# Substitutions at a Nanobody Interface with a DUF1795 Domain

The surface considered here poses a mixed chemical problem. Greasy strand residues lie beside charged groups of both signs, and stretches of exposed backbone offer hydrogen bonds to whatever can reach them. A binder must cover the hydrophobic part without stranding polar groups or setting like charges against each other.

The target is the DUF1795 domain-containing protein from a Chitinivibrionales bacterium, and the binder is a nanobody. Every structure and every ranking below was computed from modelled complexes of the two; none was measured. Residues are numbered sequentially along each chain, not by an antibody scheme.

Target sequence: MRHFMRPRFAAPALAILALQCAAPLEHFYPDTYFPADGVYQNKSLRFSLTFRGGWRLTTDPRDMRGASRNFARELQERHAELLFAGTTVEGNQGVRGIAANLNIPYNEYADRIREINREDVHEDLGITETIIDGIPMVRWDYTVSGFRFVEFFFVLDTYNVRIAFWTRPAIFERFESVYLDIMSSLDFISRY

Starting nanobody: QVQLQESGGGLVQPGGSLRLSCAASGSISSIYLMGWYRQPPGKQREWVATILQDGKKFYADSVKGRFAISRDNAKNTVYLQMNDLKPEDTAVYYCNAYLRNRRSWGQGTQVTVSS

This is the structural model for those sequences.
Amino acid sequence: MRHFMRPRFAAPALAILALQCAAPLEHFYPDTYFPADGVYQNKSLRFSLTFRGGWRLTTDPRDMRGASRNFARELQERHAELLFAGTTVEGNQGVRGIAANLNIPYNEYADRIREINREDVHEDLGITETIIDGIPMVRWDYTVSGFRFVEFFFVLDTYNVRIAFWTRPAIFERFESVYLDIMSSLDFISRY
Amino acid sequence: QVQLQESGGGLVQPGGSLRLSCAASGSISSIYLMGWYRQPPGKQREWVATILQDGKKFYADSVKGRFAISRDNAKNTVYLQMNDLKPEDTAVYYCNAYLRNRRSWGQGTQVTVSS
Repeated sequence: MRHFMRPRFAAPALAILALQCAAPLEHFYPDTYFPADGVYQNKSLRFSLTFRGGWRLTTDPRDMRGASRNFARELQERHAELLFAGTTVEGNQGVRGIAANLNIPYNEYADRIREINREDVHEDLGITETIIDGIPMVRWDYTVSGFRFVEFFFVLDTYNVRIAFWTRPAIFERFESVYLDIMSSLDFISRY
Repeated sequence: QVQLQESGGGLVQPGGSLRLSCAASGSISSIYLMGWYRQPPGKQREWVATILQDGKKFYADSVKGRFAISRDNAKNTVYLQMNDLKPEDTAVYYCNAYLRNRRSWGQGTQVTVSS
């Protein structure tokens, strides 16, 4: 008998970059996750990601439950948007995407998020500048509440975007390549 | 919409040089990211080099030290200087720009490195 499949790896709440957005927050909808193909598509921000490895994503804050729903509400109050949150079907890995219209450099965004979360982060494992399919990013590795995180920070035009993946530290090395593959699937919807 | 047109491709011997140009239909000074990609015969398109609005430059490991990306805002043109060319550099080279949530591609220019 299967037990109820609630996410076991709901992301710990990290402090949000408070009210530094100078422009009105635009709604980042419509967006959609196509579970059969594993594709997340955001028409407002004009990008897509392909989630290999069996992921269940929620993209509508109204369909999120518990801590994720509260976190989405807190983000919106601070002019940011939780684009998606989810876990693998096995429930052993998590992901979330956040966007804000801050219009700041990708590395400054990462530095600001690291600073405001300093007291909640157990281990700050450092940052690496990286580039994925021609898009410069910051990669931040850290631990919070017994979970091992990798988070990517980048810019889509004027929008600051961050995408975090997490799992138990003991299995992180096994699944790191999956996270890199998902990030490498970043594709831009270039025409309408 | 920015339109992009590549030029400067051709046939060159190994060890030679070429400069590719990417002329834009409008100002490039506001374009956050421009870059070069290439598609070798029978392979998927791969990233080559990126230049940001603030002038930061990035290169794929396979071309680092041999290729140089640059921009001339007065001419609305991005360049790729390719030195010490190898047969592995044979590909169609594409210019790309990302502006206002849009990705624009040029038509491509053929580079062939053969003895």

On the target, Ile131, Ile135, Pro136, Val155 and Leu156 supply the greasy surface, Phe188 adds an aromatic ring, and Arg46, Asp133, Asp157 and Arg191 bring charge. In the starting model, the binder's CDR1 and CDR2 lay mainly over the hydrophobic strands, while CDR3 reached Arg46, Asp157 and Phe188.

## 1. CDR3 positions 98 and 102

The first mutant combined tyrosine 98 to phenylalanine with arginine 102 to tyrosine. It scored about level with the starting design, which remained the running best. Tyr98 had packed on the target's Leu156, Asp157 and Phe188; Phe98 kept Leu156 and Phe188. Arg102 had sat near the like-charged Arg46, whereas Tyr102 packed on Arg191. Removing the charge clash may have been offset by the lost contact with Asp157.

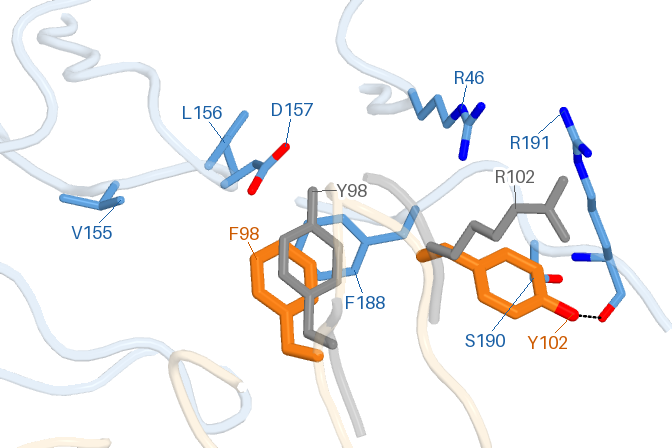
Tyrosine 98 to phenylalanine and arginine 102 to tyrosine, near target residues Arg46, Leu156, Phe188 and Arg191; old side chains are gray, new ones orange and target residues blue. Throughout, dashed lines are the polar contacts of just the one model drawn; a bond that most other predictions lack is treated as absent in the text.

## 2. CDR1 position 33 and CDR2 position 50

Leucine 33 to tyrosine was paired with threonine 50 to valine, and the mutant ranked far lower than the running best, which was kept. Leu33 had only grazed Gly134, Ile135 and Pro136, while the side chain of Thr50 hydrogen-bonded to the backbone of Gly134. The model gave no reliable placement for the new residues. Valine cannot make threonine's side-chain hydrogen bond, which may have contributed, but the pair was not separated.

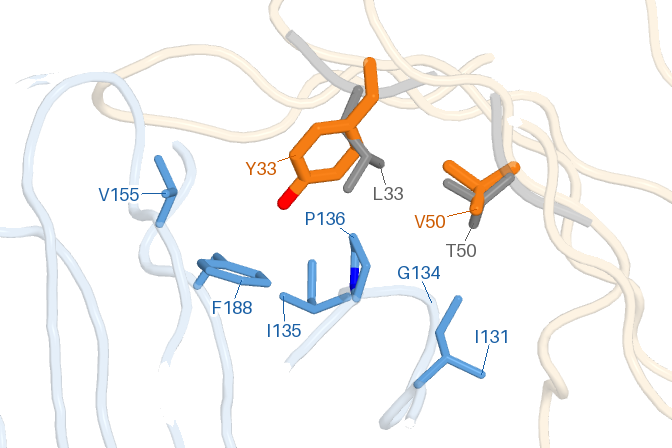
Leucine 33 to tyrosine and threonine 50 to valine, laid onto the earlier design's pose, with target residues Gly134, Ile135, Pro136 and Val155.

## 3. CDR3 positions 98 and 101

With tyrosine 98 to glycine and asparagine 101 to tyrosine, predicted binding was much weaker, and the starting design stayed in place. Tyr98 had packed on Leu156, Asp157 and Phe188. Asn101 had packed on Arg46 and hydrogen-bonded to it through its own backbone. No dependable new contacts could be read from the model. Glycine has no side chain to cover Phe188, a likely part of the loss.

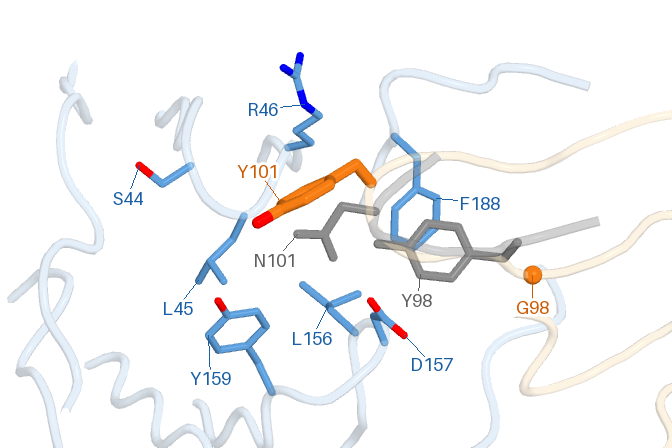
Tyrosine 98 to glycine and asparagine 101 to tyrosine, with target residues Arg46, Leu156, Asp157 and Phe188.

## 4. CDR1 position 33 and CDR2 position 56

Leucine 33 to aspartate and lysine 56 to arginine together scored far below the running best, which was unchanged. Leu33 had lain lightly against Gly134, Ile135 and Pro136, and Lys56 had made slight contact with Tyr106. The modelled interface was too uncertain to show what replaced them. Since arginine preserves lysine's positive charge, the more suspect change is the negative charge placed beside greasy Ile135 and Pro136.

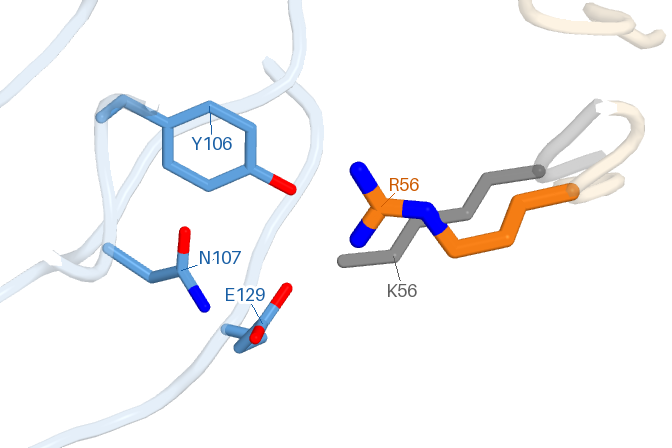
Lysine 56 to arginine, with target residues Tyr106, Asn107 and Glu129.

## 5. CDR2 positions 52 and 58

This mutant carried leucine 52 to phenylalanine and phenylalanine 58 to leucine. Its predicted affinity was far lower, so the running best again stood. Leu52 had packed on Pro136, and Phe58 had covered Ile131 and Pro136. The new arrangement could not be modelled with confidence. All the side chains involved are hydrophobic, so size and shape are likelier causes than polarity.

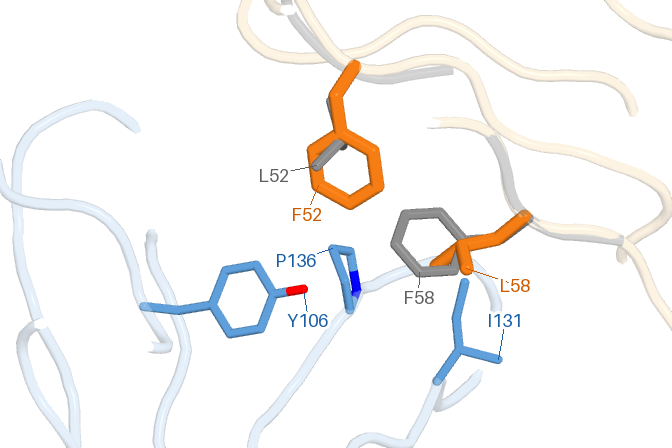
Leucine 52 to phenylalanine and phenylalanine 58 to leucine, laid onto the earlier design's pose, with target residues Tyr106, Ile131 and Pro136.

## 6. CDR3 positions 98 and 100

Tyrosine 98 to methionine, joined by arginine 100 to asparagine, was superior by the score and became the running best. Met98 packed on Phe188 but gave up Leu156 and Asp157. Asn100 lost the backbone hydrogen bond that Arg100 had made to Asp157, and only skimmed Arg46 and Asp157. Trp47 also let go of Asp133. The visible gains were at unchanged Asn101, whose side chain now hydrogen-bonded to the backbones of Leu45 and Asp157 and packed on Leu156. That better use of a polar side chain may explain the improvement.

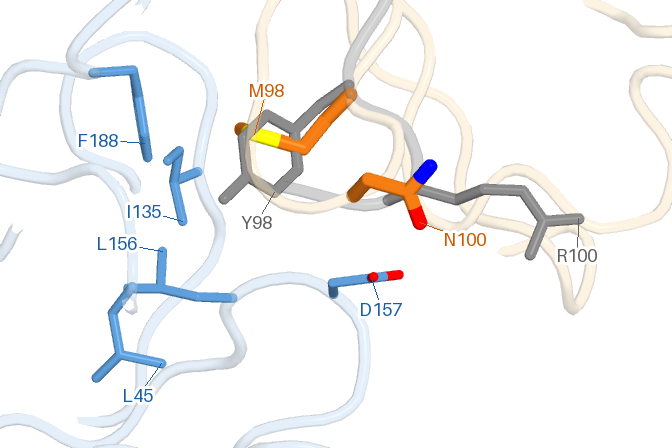
Tyrosine 98 to methionine and arginine 100 to asparagine, with target residues Leu45, Leu156, Asp157 and Phe188.

## 7. CDR2 positions 56 and 58

Lysine 56 to leucine with phenylalanine 58 to tyrosine ranked lower than the running best, and neither was carried forward. In that design Lys56 hydrogen-bonded to Tyr106 and formed a salt bridge with Glu129; Leu56 held no steady contact. Tyr58 retained Phe58's packing on Ile131 and Pro136 and added a hydrogen bond to Tyr106. The loss of lysine's charge opposite Glu129 is the more plausible cause.

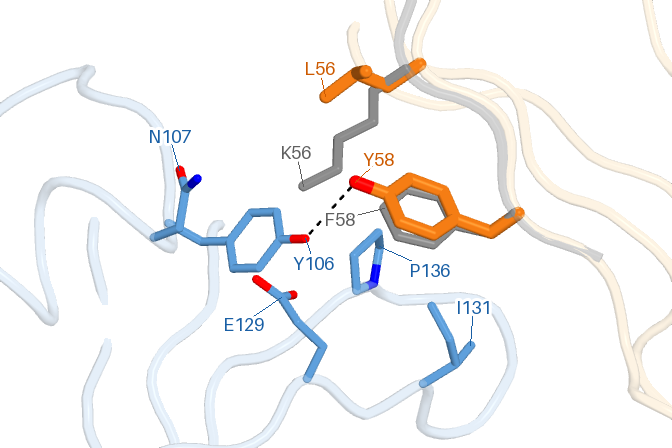
Lysine 56 to leucine and phenylalanine 58 to tyrosine, with target residues Tyr106, Glu129, Ile131 and Pro136.

## 8. CDR1 position 32 and CDR3 position 100

Here tyrosine 32 to glycine accompanied asparagine 100 to lysine. The mutant was inferior by the score, leaving the running best as it was. Tyr32 had packed on Val155, and Gly32 touched nothing steadily. Lys100 gained a backbone hydrogen bond to Arg46, while Asn101 lost its packing on Leu45. The missing aromatic ring over Val155 probably mattered, though the effect of Lys100 cannot be separated from it.

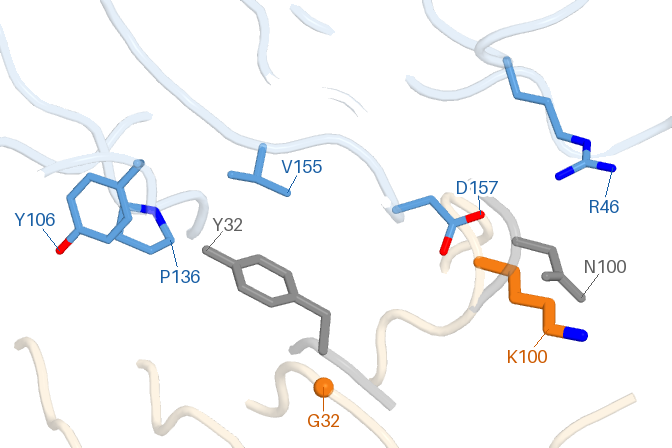
Tyrosine 32 to glycine and asparagine 100 to lysine, with target residues Arg46, Val155 and Asp157.

## 9. CDR3 positions 101 and 102

Asparagine 101 to leucine and arginine 102 to isoleucine gave a higher predicted affinity, and the mutant became the running best. Leu101 lost the side-chain hydrogen bonds to the backbones of Leu45 and Asp157, but still packed on Leu45, Arg46, Leu156 and Asp157. It also reached Tyr159 and bonded to Asp157 through its own backbone. Ile102 packed on Arg46 and Arg191 without arginine's like charge. In CDR2, Thr50 gained packing on Pro136 and Leu52 on Tyr106. Charge relief may have helped, but Tyr102 had offered that earlier without a gain, so wider hydrophobic packing may also have counted.

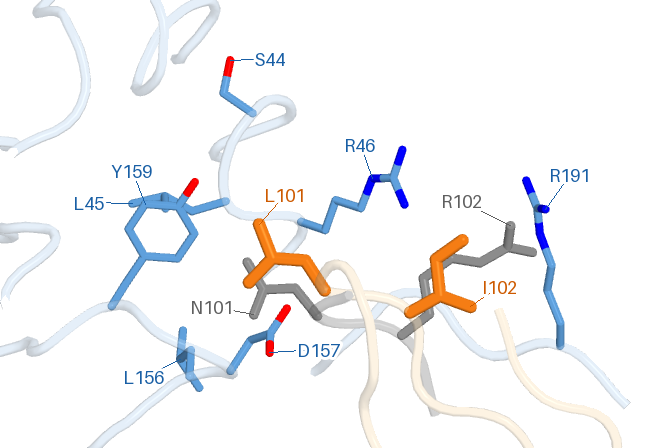
Asparagine 101 to leucine and arginine 102 to isoleucine, with target residues Leu45, Arg46, Asp157, Tyr159 and Arg191.

## 10. CDR1 position 33 and CDR3 position 101

The next mutant joined leucine 33 to tyrosine with leucine 101 to asparagine, restoring the original residue at 101. It scored above its predecessor and replaced it as the running best. Leu33 had packed on Ile135; Tyr33 covered Ile135, Pro136 and Val155, and its side chain hydrogen-bonded to the backbone of Val155. Asn101 lost packing on Arg46, Asp157 and Tyr159 but recovered its side-chain hydrogen bonds to the backbones of Leu45 and Asp157. Ile102 gained Ile189 and Trp105 gained Ser190, while Thr50, Leu52 and Lys56 each lost a contact. Tyrosine's combination of an aromatic ring and a polar hydroxyl suits this mixed surface, although the shares of the two substitutions are unknown.

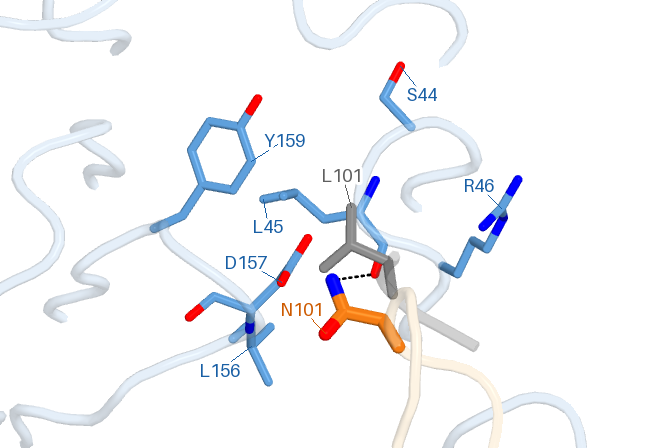
Leucine 101 to asparagine, with target residues Leu45, Arg46, Leu156, Asp157 and Tyr159.

## 11. CDR1 position 33 and CDR3 position 101

Tyrosine 33 to serine and asparagine 101 to phenylalanine left the mutant far below the running best, which was retained. At stake were Tyr33's cover over Ile135, Pro136 and Val155 and Asn101's hydrogen bonds to the backbones of Leu45 and Asp157. No trustworthy replacement contacts emerged. Serine is too small to restore the aromatic cover, and phenylalanine's side chain cannot hydrogen-bond as asparagine's does; either could underlie the drop.

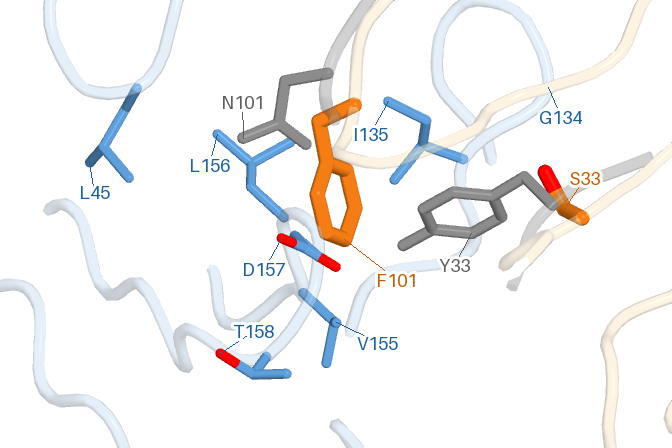
Tyrosine 33 to serine and asparagine 101 to phenylalanine, laid onto the earlier design's pose, with target residues Leu45, Ile135, Val155 and Asp157.

## 12. CDR1 position 33 and CDR2 position 50

For tyrosine 33 to aspartate with threonine 50 to serine, predicted binding was far weaker, and the running best did not change. The model no longer placed either residue securely, leaving in doubt both Tyr33's packing and Thr50's hydrogen bond to the backbone of Gly134. Serine keeps a hydroxyl, so the charge of Asp33 against a greasy surface seems the likelier problem.

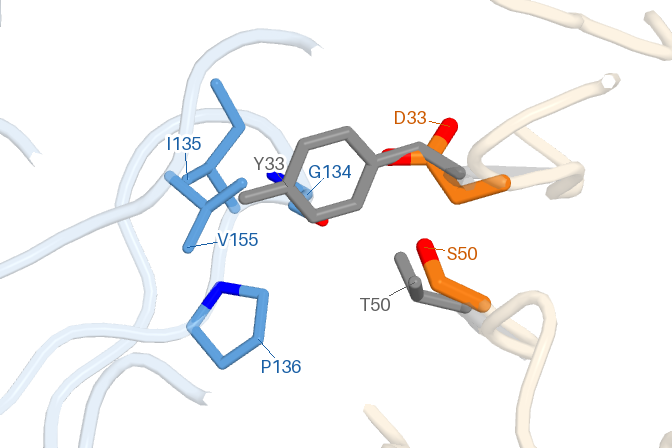
Tyrosine 33 to aspartate and threonine 50 to serine, laid onto the earlier design's pose, with target residues Gly134, Ile135, Pro136 and Val155.

## 13. CDR3 positions 98 and 104

Methionine 98 to tyrosine, which restored the starting residue, came with serine 104 to alanine. The mutant ranked far lower, and Met98 was kept. Tyr98 packed on Leu156, Asp157 and Phe188, and its side chain hydrogen-bonded to the backbone of Leu45, so its own contacts looked richer than methionine's. Ser104's faint touch on Arg191 disappeared. Meanwhile Asn101 lost its hydrogen bonds to the backbones of Leu45 and Asp157, turning to Ser44 and Arg46 instead. That displacement may account for part of the fall, but the contacts do not fully explain its size.

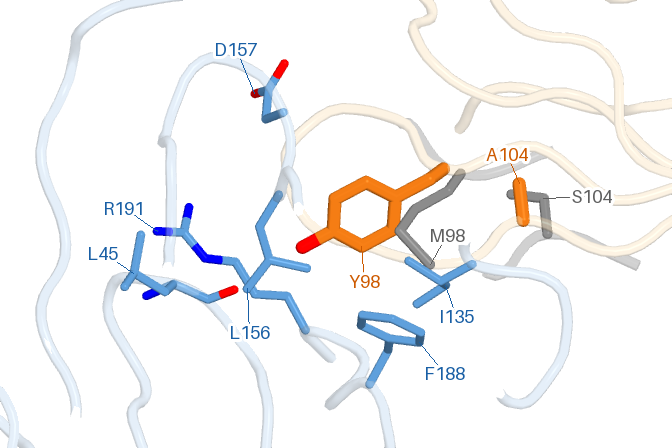
Methionine 98 to tyrosine and serine 104 to alanine, with target residues Leu45, Leu156, Asp157, Phe188 and Arg191.

## 14. CDR1 position 32 and CDR3 position 103

Tyrosine 32 to valine and arginine 103 to aspartate produced a mutant far inferior by the score, so the running best held. Tyr32 had packed on Val155. Arg103 had formed a salt bridge with Asp133, packed on Phe188 and shared backbone hydrogen bonds with Ile189 and Arg191. The altered interface was not confidently resolved. Aspartate would face Asp133 with like charge, a probable major cause, though valine's effect remains untested on its own.

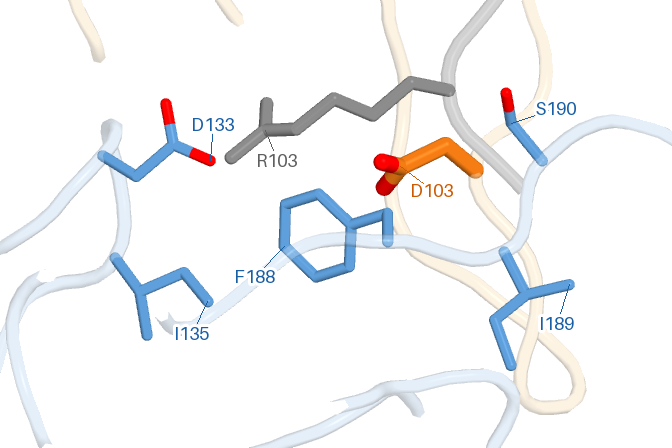
Arginine 103 to aspartate, with target residues Asp133, Phe188, Ile189 and Ser190.

## 15. CDR1 positions 32 and 33

Finally, tyrosine 32 to arginine and tyrosine 33 to lysine gave a much lower predicted affinity, and the running best was left intact. The two tyrosines had covered Val155, with Tyr33 also packing on Ile135 and Pro136. Where the new side chains would settle was unclear. Two positive charges beside this hydrophobic patch offer a reasonable explanation.

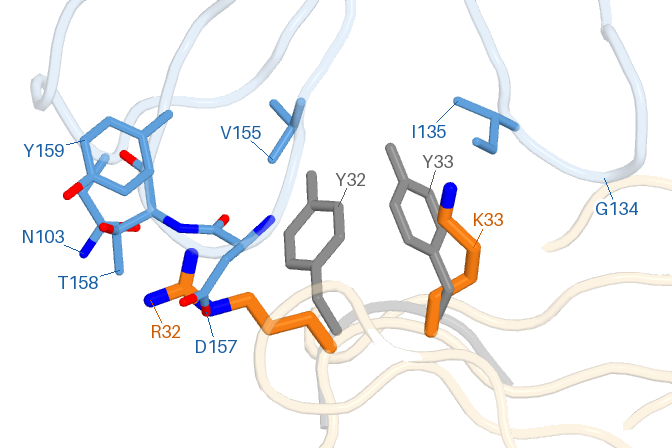
Tyrosine 32 to arginine and tyrosine 33 to lysine, laid onto the earlier design's pose, with target residues Ile135, Val155 and Asp157.

## The final design

The best design overall was the mutant from section 10. It differs from the start by Tyr33, Met98, Asn100 and Ile102, and scores far above it.

Final nanobody: QVQLQESGGGLVQPGGSLRLSCAASGSISSIYYMGWYRQPPGKQREWVATILQDGKKFYADSVKGRFAISRDNAKNTVYLQMNDLKPEDTAVYYCNAMLNNIRSWGQGTQVTVSS

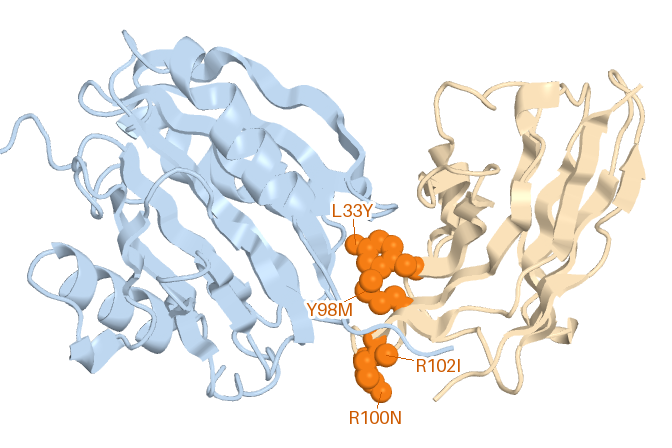
The whole final complex, with the target in pale blue, the binder in pale orange and the side chains that differ from the start as orange spheres.

## What this target wants from a binder

The predictions favor aromatic residues in CDR1. Tyr32 lies on Val155, and Tyr33 adds Ile135, Pro136 and a hydrogen bond to the strand backbone. Every mutant that put glycine, valine or arginine at 32, or serine, aspartate or lysine at 33, ranked lower, though always with a second substitution. Tyr33 itself appeared in one poor mutant alongside Val50, so its benefit may depend on its surroundings.

In CDR2, Leu52 and Phe58 suit the surface around Ile131 and Pro136, and exchanging their side chains was unfavorable. Thr50 is best left alone for its bond to Gly134, although neither of its replacements was tested singly. Lys56 appears useful near Glu129, but the evidence is modest.

In CDR3, Met98 against Phe188 accompanied a gain, and Asn101 appears valuable for its side-chain hydrogen bonds to the backbones of Leu45 and Asp157. Leucine at 101 was also compatible with improvement, whereas the mutants with tyrosine or phenylalanine there fell far behind. Asn100 and Ile102 avoid adding positive charge around Arg46, though their separate effects remain unresolved. Arg103 should stay positive to pair with Asp133.

Above all, the predictions favor hydrophobic and aromatic cover over the strands, polar side chains where backbone is exposed, and opposite charges where the target is charged. They disfavor charge at position 33 and like charges facing each other.